An arginine stood out among the small alanines of one helix in the target, the PKHD-type hydroxylase PMT_0286 from Prochlorococcus marinus. It offered a binder both a charged tip and a long nonpolar stem.

The target sequence: MEPLTHPLLDEATVSQLRATLLADETSWQDGRKTAGYQAAEVKNNLQLDRNSKTAKENSQLVIKQLESDPLVKSFALPRHIHGVMFSRSGIGQGYGMHVDNAYMSSGRSDLSFTLFLNEPESYEGGALCIQTLQDSKQVKLPAGQVIIYPSTSLHAVETVTAGERLVCVGWIQSYISSNEDRTILFGLNAGARALLAEHGRSPELDLIFQAYTNLLRRLGS

The starting design, a 65-residue minibinder: MSEREKKAIAAGEKYAEEEGLDKKEFIKALRYGYRFYKQFNLSDEELIRALLKFALVVLDDYFGR

Folding the sequences together gives this model.
Amino acid sequence: MEPLTHPLLDEATVSQLRATLLADETSWQDGRKTAGYQAAEVKNNLQLDRNSKTAKENSQLVIKQLESDPLVKSFALPRHIHGVMFSRSGIGQGYGMHVDNAYMSSGRSDLSFTLFLNEPESYEGGALCIQTLQDSKQVKLPAGQVIIYPSTSLHAVETVTAGERLVCVGWIQSYISSNEDRTILFGLNAGARALLAEHGRSPELDLIFQAYTNLLRRLGS
Amino acid sequence: MSEREKKAIAAGEKYAEEEGLDKKEFIKALRYGYRFYKQFNLSDEELIRALLKFALVVLDDYFGR
């Protein structure tokens, strides 16, 4: 399944979100303060306390935007967006290659998302690297853009070598757990809508939409 | 963003203003259509026409919710 890159927040919204996150100087937690010196080199960053007012309000903003976007709805078929957190990575920070757990206390991880909150030119390194069959994709999107990719993928965050990376990350439990089935359903739904747009309603399209809706029931979990 | 997508968005914004539609929501629907229609061998005029029709279907969406 190919990752989806997509503008999610407009410039005004992402600028306000970034300003709000950075203005809260008391809710950021340093994961390294409880870890030994070597642990700082494997996974270290600042994470916003998920129980803080800043995190709760801005997480809900991001969730609402994902849930209401027609492309995201059709691509991801989101049932439950969970594990949403804000992360800052400074010089020397990153995250080694890994795959996410399939089940978390907050839900199943079918898709991962990374919403970039500052411009790629404002930091060096810090690309999201997603392993494909023969290559890896390096992803460093403009502020306000999101990438949605299978949680089944090996991925890493390159070490930041200058500036600071600011992102929102989280997981989507989809109505459809299979990457392949979501890809099939995405194309079927879009094709049926395109035919509807071009030709209007017809008994043939009613049968196609019946099949789509019942495939959602059959393939869903 | 490609120049082709920029042209389609500008046409969509003008259309939404002329028809009294919510410009932001119409452009979201149009960009959804662009993901599918960009892979076909369409002229710019054909692409824009298809995207406008597709966006209207997405906005009137009682089948996909």
């Amino acid at each position: 399944m190919e990752p989806l890159t997509h503008p999610l927040l407009d410039e005004a919204t992402v600028s306000q979100l970034r300003a709000t996150l950075l203005a809260d100087e008391t809710s950021w937690q340093d994961g390294r303060k409880t870890a030994g010196y070597q642990a700082a080199e494997v996974k270290n960053n600042l994470q916003l306390d998920r129980n803080s007012k800043t995190a709760k309000e801005n997480s809900q903003l991001v969730i609402k935007q994902l849930e209401s976007d027609p492309l995201v709805k059709s691509f991801a078929l989101p049932r439950h967006i969970h594990g949403v957190m804000f992360s800052r990575s400074g010089i020397g920070q990153g995250y080694g290659m890994h795959v996410d757990n399939a089940y978390m206390s907050s839900g199943r991880s079918d898709l991962s998302f990374t919403l970039f909150l500052n411009e790629p030119e404002s930091y060096e390194g810090g690309a999201l690297c997603i392993q494909t069959l023969q290559d890896s994709k390096q992803v460093k999107l403009p502020a306000g853009q999101v990438i949605i990719y299978p949680s089944t993928s090996l991925h890493a965050v390159e070490t930041v070598t200058a500036g600071e990376r600011l992102v929102c990350v989280g997981w989507i439990q989809s109505y459809i757990s299979s990457n392949e089935d979501r890809t099939i359903l995405f194309g079927l739904n879009a094709g049926a809508r395109a035919l509807l747009a071009e030709h209007g309603r017809s008994p043939e399209l009613d049968l196609i939409f019946q099949a789509y809706t019942n495939l959602l029931r059959r393939l869903g979990s | 963003m490609s120049e082709r997508e920029k042209k389609a968005i500008a046409a969509g914004e003008k259309y939404a203003e002329e028809e009294g539609l919510d410009k932001k929501e119409f452009i979201k629907a149009l960009r959804y259509g662009y993901r599918f229609y960009k892979q076909f061998n369409l002229s710019d005029e054909e692409l824009i026409r298809a995207l406008l029709k597709f966006a209207l279907v997405v906005l009137d969406d009682y089948f996909g919710r």

That arginine, Arg193, shared its face of the target with Ala190, Ala194, Ala197 and Glu198, beside a patch formed by Pro70, Leu71, Ser74 and Phe186. The binder met this surface with its second and third helices. All structures and effects on binding described here were computed predictions, not measurements.

## Trial 1: position 32

The p.Tyr32Leu variant was predicted to bind far worse than the starting design. On the binder's second helix, Tyr32 had rested against target Pro70, Leu71, Ser74 and Phe186 and hydrogen-bonded to Ser74. With leucine there, the binder could not be placed reliably. The smaller side chain presumably could replace neither the broad ring nor its hydroxyl.

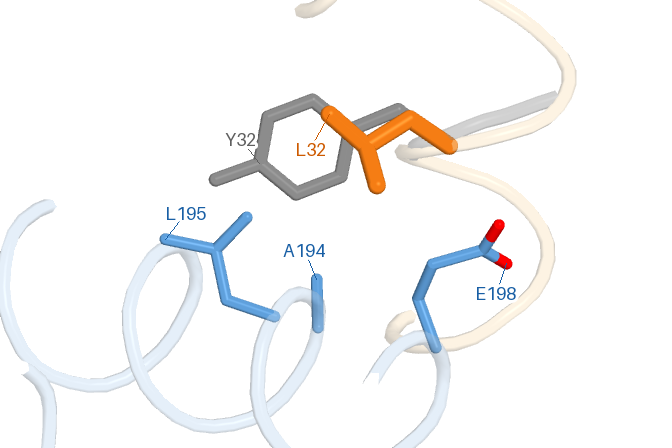
The p.Tyr32Leu swap near target Ala194, Leu195 and Glu198, with the binders superimposed, the old side chain gray, the new one orange and target residues blue. Here and below, any dashes link polar atoms that lie close in one sampled model; the text goes by what most predictions agree on, which may be fewer bonds.

## Trial 2: position 53

The next swap was p.Lys53Ile, and the result was a far looser predicted binder than the starting design. Lys53, on the binder's third helix, had leaned on target Ala197 and formed a salt bridge with Glu198. The variant had no dependable binding position. Lost charge need not have been the cause, since isoleucine branches close to the backbone and may have fitted poorly here.

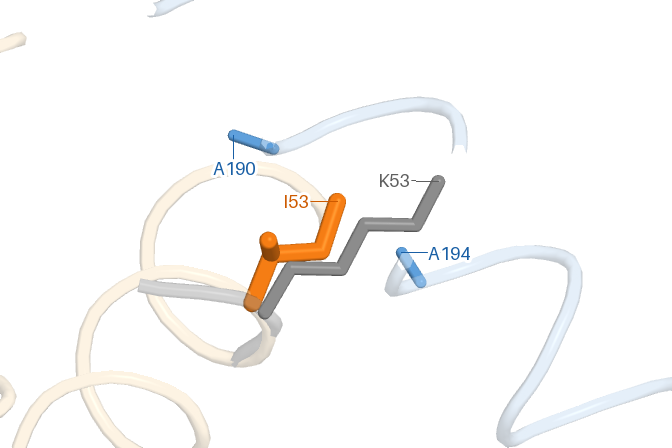
The p.Lys53Ile swap, binders superimposed, with target Ala190 and Ala194.

## Trial 3: positions 28, 57 and 63

Once p.Lys28Leu, p.Val57Trp and p.Phe63Ser were introduced, predicted binding became far weaker. Binder Lys28 had touched target Pro70, Val57 had fitted against target Arg193, Leu196 and Ala197, and Phe63 had reached target Phe209. No convincing complex emerged. Tryptophan may have overfilled the valine's space, although the swaps could not be judged separately. The starting design was retained.

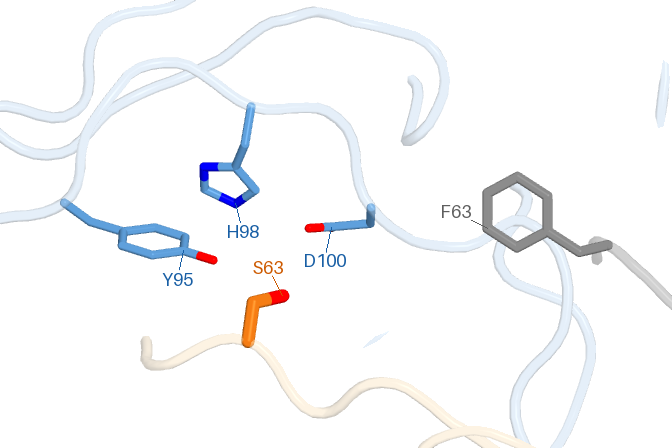
The p.Phe63Ser swap, binders superimposed, with target Tyr95, His98 and Asp100.

## Trial 4: position 50

According to the model, p.Ala50Arg probably raised affinity, and this variant became the best design so far. Ala50, on the binder's third helix, had made no lasting contact. The arginine only grazed target Glu198, while binder Lys53 lost its salt bridge to that residue. Extra positive charge near the glutamate may have helped, but the contacts did not explain the gain.

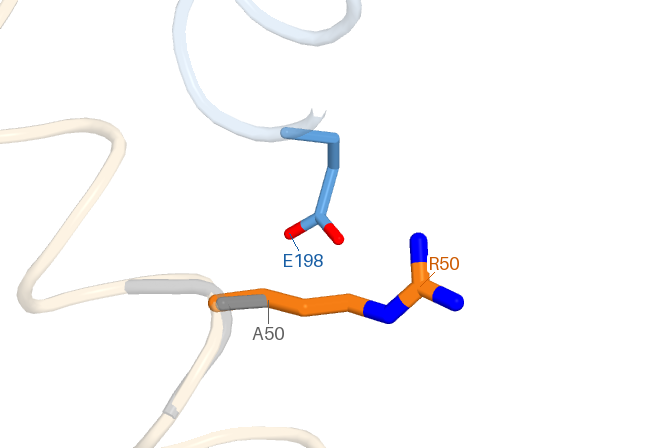
The p.Ala50Arg swap with target Glu198.

## Trial 5: position 61

The p.Asp61Tyr variant was predicted to bind about as well as the best design so far and was not kept. On the third helix, a salt bridge to target Arg193 gave way to a ring lying against Arg193, Leu196 and Phe209. Binder Tyr32 gained a hydrogen bond to target Arg193, and binder Phe36 and Phe54 reached target Gly191 and Ala190, respectively. The new contacts plausibly offset the lost charge pair.

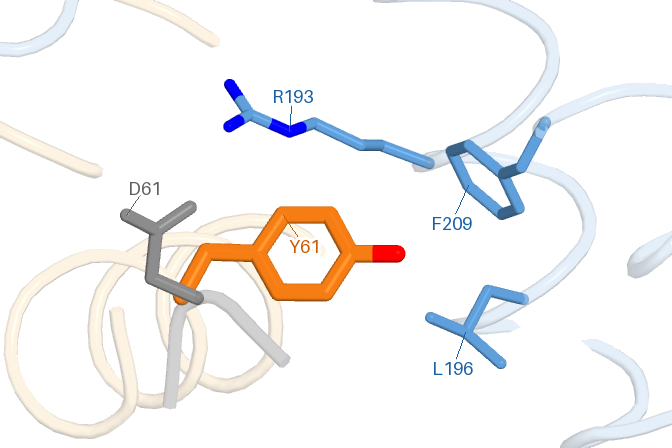
The p.Asp61Tyr swap with target Arg193, Leu196 and Phe209.

## Trial 6: positions 35, 49 and 64

This trial combined p.Arg35Leu, p.Arg49Lys and p.Gly64Glu, and modelled binding was about as tight as before. Binder Leu35 kept the arginine's contact with target Leu71 but lost Leu4 and a hydrogen bond to the Thr5 backbone. Binder Lys49 let go of target Glu198, while Glu64, in the binder's tail, paired with target Lys73. Binder Lys28 shifted from target Pro70 to Asp69 and the Leu8 backbone. Gains and losses apparently cancelled, and the swaps were set aside.

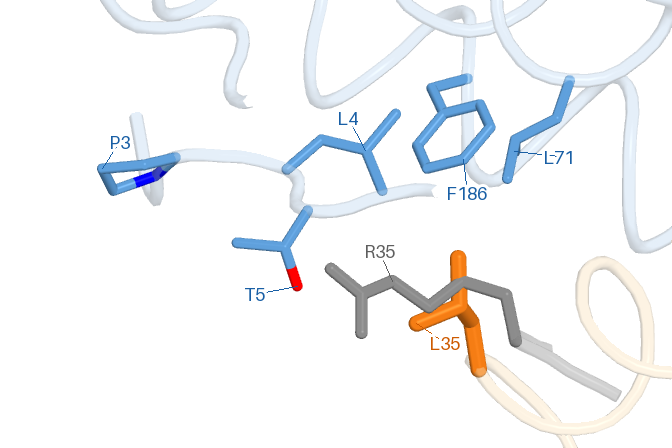
The p.Arg35Leu swap with target Pro3, Leu4, Thr5, Leu71 and Phe186.

## Trial 7: positions 54, 63 and 65

With p.Phe54Trp, p.Phe63Tyr and p.Arg65Thr in place, the design became a weaker predicted binder and was dropped. Binder Trp54 added target Ala190 to existing contacts with Arg193 and Ala194. From previously unengaged positions, binder Tyr63 hydrogen-bonded to target Arg193 and Thr65 brushed target Lys73. However, the second helix lost contacts with target Pro7, Pro70 and Ser74, despite gains at Asp10 and Asp69. Added bulk on one helix may have unsettled the other.

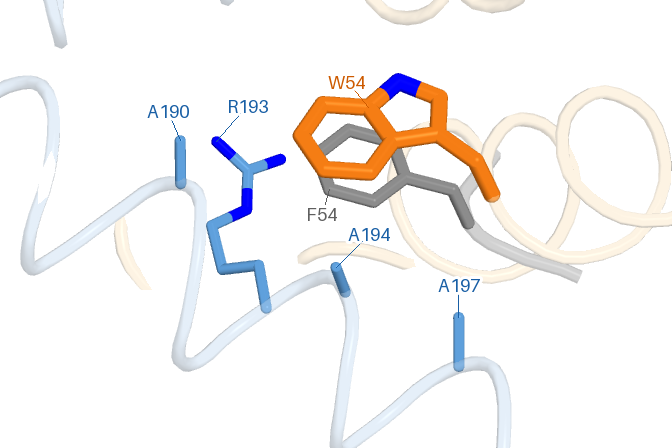
The p.Phe54Trp swap with target Ala190, Arg193, Ala194 and Ala197.

## Trial 8: positions 32, 58 and 62

In the model, p.Tyr32Ala, p.Val58Trp and p.Tyr62Asp together probably lowered affinity greatly. Binder Tyr32 and Val58 had both rested on target Pro70, whereas Tyr62 had lacked a steady partner. The variant's placement was uncertain. Removing one ring and inserting a larger one nearby may have spoiled the fit around the proline, and none of the swaps was kept.

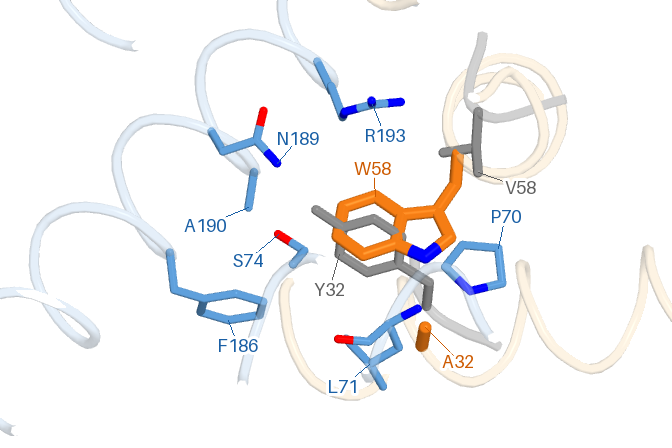
The p.Val58Trp and p.Tyr32Ala swaps with target residues including Pro70, Leu71, Ser74, Phe186 and Arg193.

## Trial 9: positions 32, 54 and 57

The variant carrying p.Tyr32Lys, p.Phe54Tyr and p.Val57Asp was expected to bind far worse and was discarded. Binder Tyr32 had covered the target's Pro70 patch, while binder Phe54 and Val57 had lain along the helix bearing Arg193. No trustworthy arrangement replaced this. Burying charge is costly, so the lysine and aspartate were plausible causes, though neither was tested alone.

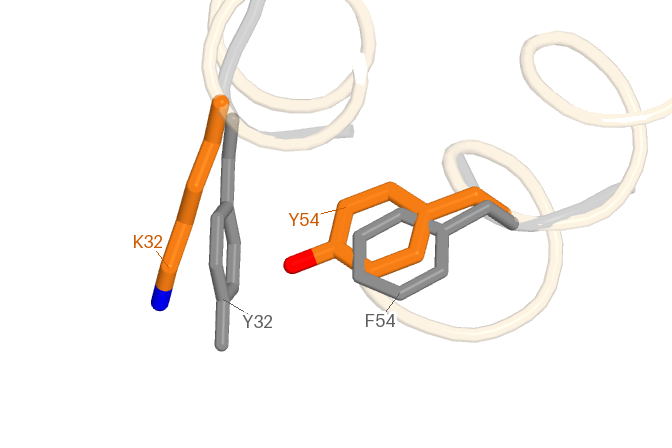
The p.Tyr32Lys and p.Phe54Tyr swaps, binders superimposed, with no target residues drawn.

## Trial 10: positions 32, 37 and 54

Here the swaps were p.Tyr32Leu, p.Tyr37Phe and p.Phe54Leu, and computed binding was far looser than for the best design so far. Binder Tyr37 had only skimmed target Ala194, but the leucines replaced rings seated on the target's Pro70 patch and on Arg193 and Ala194. The complex was again poorly defined. Trial 1 suggested that losing binder Tyr32 could suffice, leaving the other effects unknown. Nothing was carried forward.

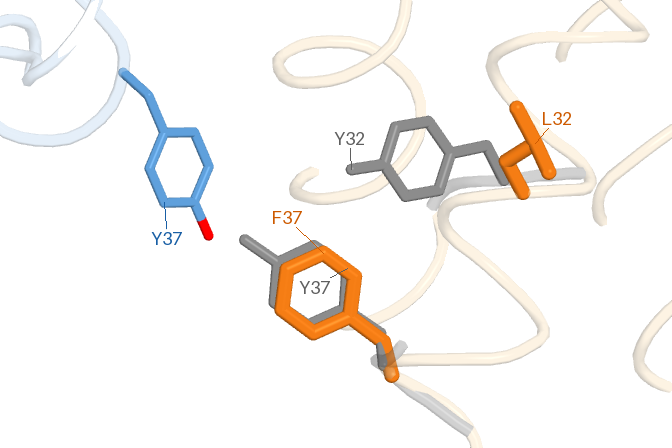
The binder's p.Tyr32Leu and p.Tyr37Phe swaps, binders superimposed, with the target's own Tyr37.

## Trial 11: positions 28, 60 and 61

Once p.Lys28Ala, p.Asp60Lys and p.Asp61Glu were introduced, predicted binding tightened, and all three joined the best design so far. Binder Ala28 still touched target Pro70, Lys60 remained unengaged, and Glu61 preserved the salt bridge to target Arg193. Elsewhere, binder Tyr32 moved its hydrogen bond from target Ser74 to Asn189, Arg31 reached target His6, and Arg35 bonded to the backbone of target Glu2. The small alanine may have let the second helix settle differently, but no swap was isolated.

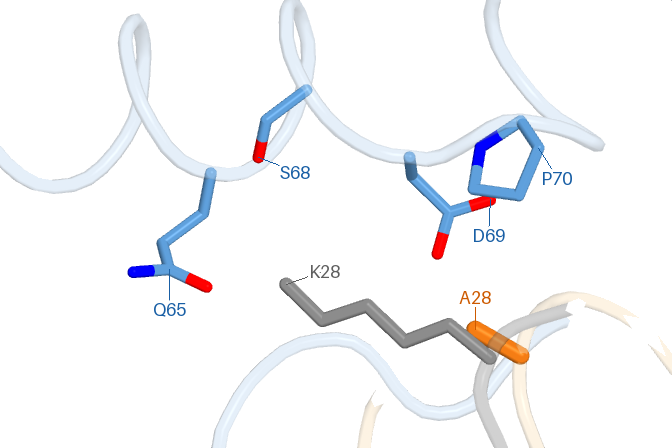
The p.Lys28Ala swap with target Gln65, Ser68, Asp69 and Pro70.

## Trial 12: positions 31, 35 and 61

By the model's estimate, p.Arg31Leu, p.Arg35Glu and p.Glu61Asp probably boosted affinity greatly, and all were carried forward. Binder Leu31 lay against target His6 and Pro7, as the arginine had. Binder Glu35 retained target Leu4, Leu71 and Phe186 but gave up Phe75 and hydrogen bonds to the Glu2 and Pro3 backbone. The restored Asp61 still paired with target Arg193, binder Tyr32 gained target Ala190, and binder Lys53 lost touch with target Glu198.

These contacts did not account for so large a gain. Possibly this largely nonpolar edge of the target suited shorter side chains and less positive charge.

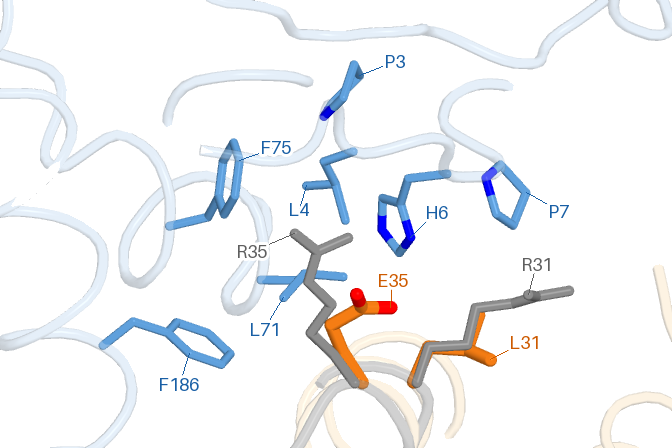
The p.Arg35Glu and p.Arg31Leu swaps with target residues including Leu4, His6, Pro7, Leu71 and Phe186.

## Trial 13: positions 29, 36 and 58

The variant with p.Ala29Val, p.Phe36Tyr and p.Val58Trp was predicted to bind far worse and was rejected. The binder sat differently, with Trp58 leaving target Pro70 for Leu71, Ser74, Phe186, Ala190 and Arg193, a surface that binder Tyr32 had occupied. Binder Phe36 had covered target Ala190, Gly191 and Ala194, but its replacement merely brushed Gly187 and Gly191. Binder position 29 stayed marginal. All three swaps added bulk, which may have crowded out the earlier arrangement.

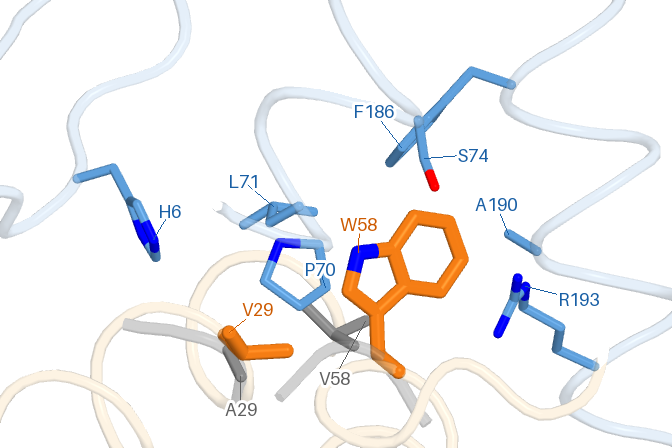
The p.Val58Trp and p.Ala29Val swaps, binders superimposed, with target residues including His6, Pro70, Leu71, Phe186 and Arg193.

## Trial 14: positions 24, 25 and 62

Under evaluation were p.Lys24Glu, p.Glu25Lys and p.Tyr62Phe, and predicted binding roughly matched the best design so far, which was retained. Binder position 24 traded a salt bridge with target Asp10 for a like-charge encounter, and position 25 remained unengaged. Binder Phe62 kept the tyrosine's contacts with target Pro70, Lys73 and Arg193. Neither the peripheral salt bridge nor the hydroxyl seemed essential.

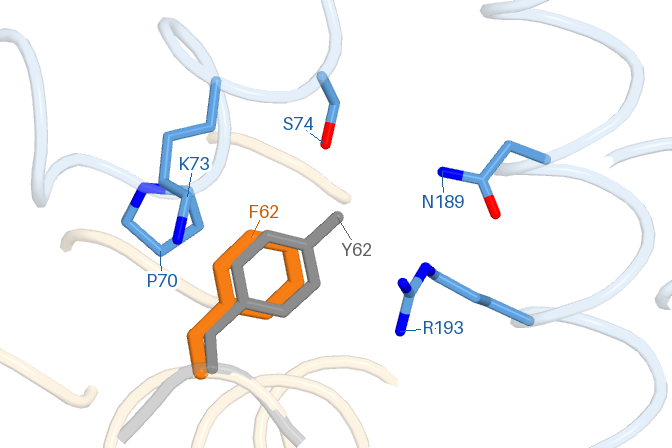
The p.Tyr62Phe swap with target Pro70, Lys73, Ser74, Asn189 and Arg193.

## Trial 15: position 62

After p.Tyr62Val, modelled binding was neither clearly tighter nor weaker, and the swap was not adopted. Near the end of the third helix, valine still met target Pro70 and Lys73 but fell short of Arg193. Binder Tyr32 redirected its hydrogen bond from target Asn189 to Arg193, and binder Phe54 gained target Ala190. A smaller nonpolar side chain apparently sufficed, perhaps because other residues adjusted.

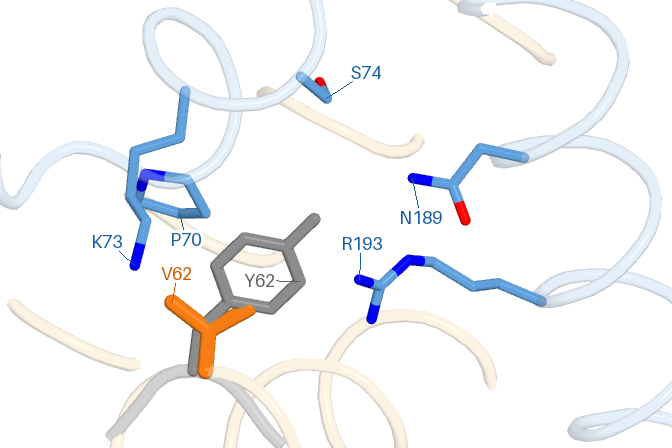
The p.Tyr62Val swap with target Pro70, Lys73, Ser74, Asn189 and Arg193.

## Trial 16: positions 54, 58 and 62

According to the model, p.Phe54Tyr, p.Val58Asn and p.Tyr62Leu probably left affinity about the same, and they were not kept. Binder Tyr54 preserved the ring contacts with target Arg193 and Ala194. Binder Asn58 left target Pro70 to hydrogen-bond with the side chain and backbone of Arg193, while binder Leu62 held Pro70 and Arg193 but lost Lys73. The new polar bonds may have compensated for reduced nonpolar contact.

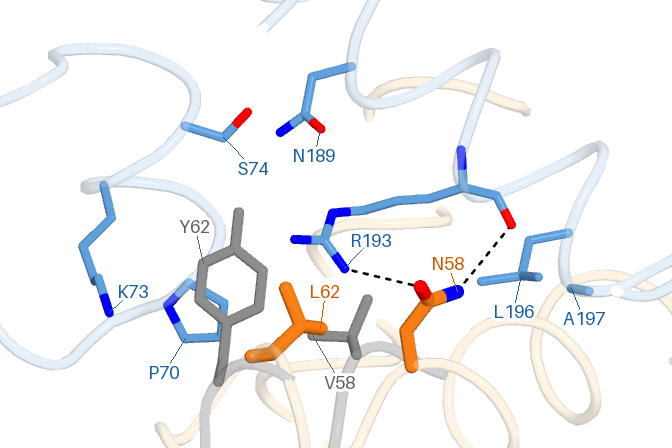
The p.Tyr62Leu and p.Val58Asn swaps with target residues including Pro70, Lys73 and Arg193.

## Trial 17: position 53

The p.Lys53Tyr variant was predicted to bind about equally well, so the lysine stayed. Binder Lys53 had rested on target Ala197, whereas tyrosine only skirted Ala197 and Glu198. Positive charge here therefore seemed dispensable. The contrast with isoleucine in trial 2 may have reflected side-chain shape or the swaps accumulated since.

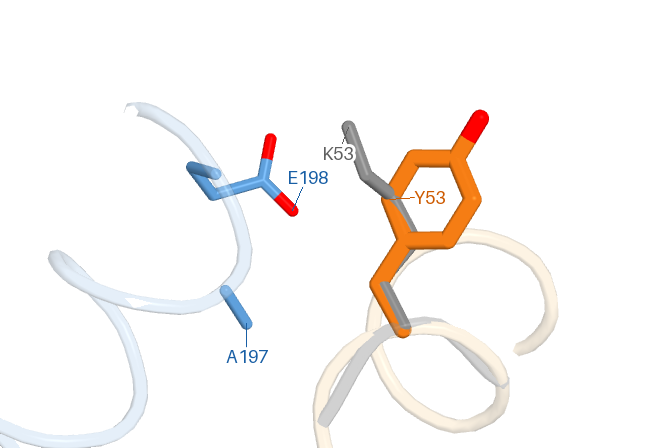
The p.Lys53Tyr swap with target Ala197 and Glu198.

## What the target asked of a binder

The best design overall came from trial 12 and was predicted to bind far better than the start. It carried p.Lys28Ala, p.Arg31Leu, p.Arg35Glu, p.Ala50Arg and p.Asp60Lys.

Its sequence: MSEREKKAIAAGEKYAEEEGLDKKEFIAALLYGYEFYKQFNLSDEELIRRLLKFALVVLKDYFGR

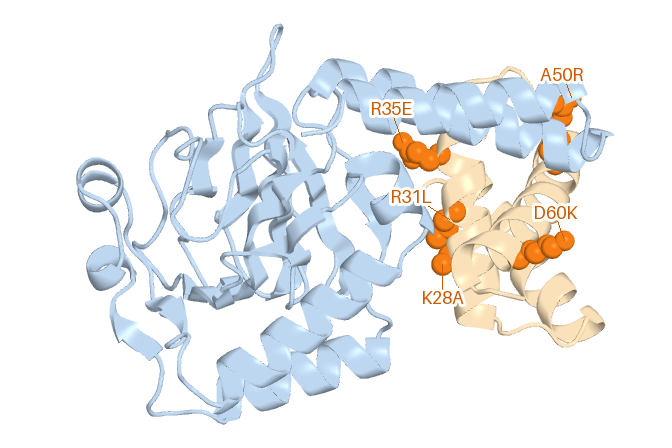
The whole final complex, with the target pale blue, the binder pale orange and side chains differing from the start as orange spheres.

Above all, the predictions favored tyrosine at binder position 32, spanning target Pro70, Leu71, Ser74 and Phe186 with its hydroxyl available for a hydrogen bond. Every variant lacking it fared far worse. Around it, they favored binder Phe36 and a phenylalanine or tyrosine at 54 against the target's alanine-rich helix, with compact side chains at 57 and 58. Arginine was preferred to alanine at binder position 50. Ala28, Leu31 and Glu35 were favored over long basic residues on the second helix, though only as parts of combined swaps.

Target Arg193 accepted either an acid or a tyrosine at binder position 61, position 62 tolerated several nonpolar shapes, and the outer salt bridges appeared negotiable. The predictions disfavored isoleucine at 53, along with combinations that put charge at 32 and 57 or tryptophan at 54, 57 or 58.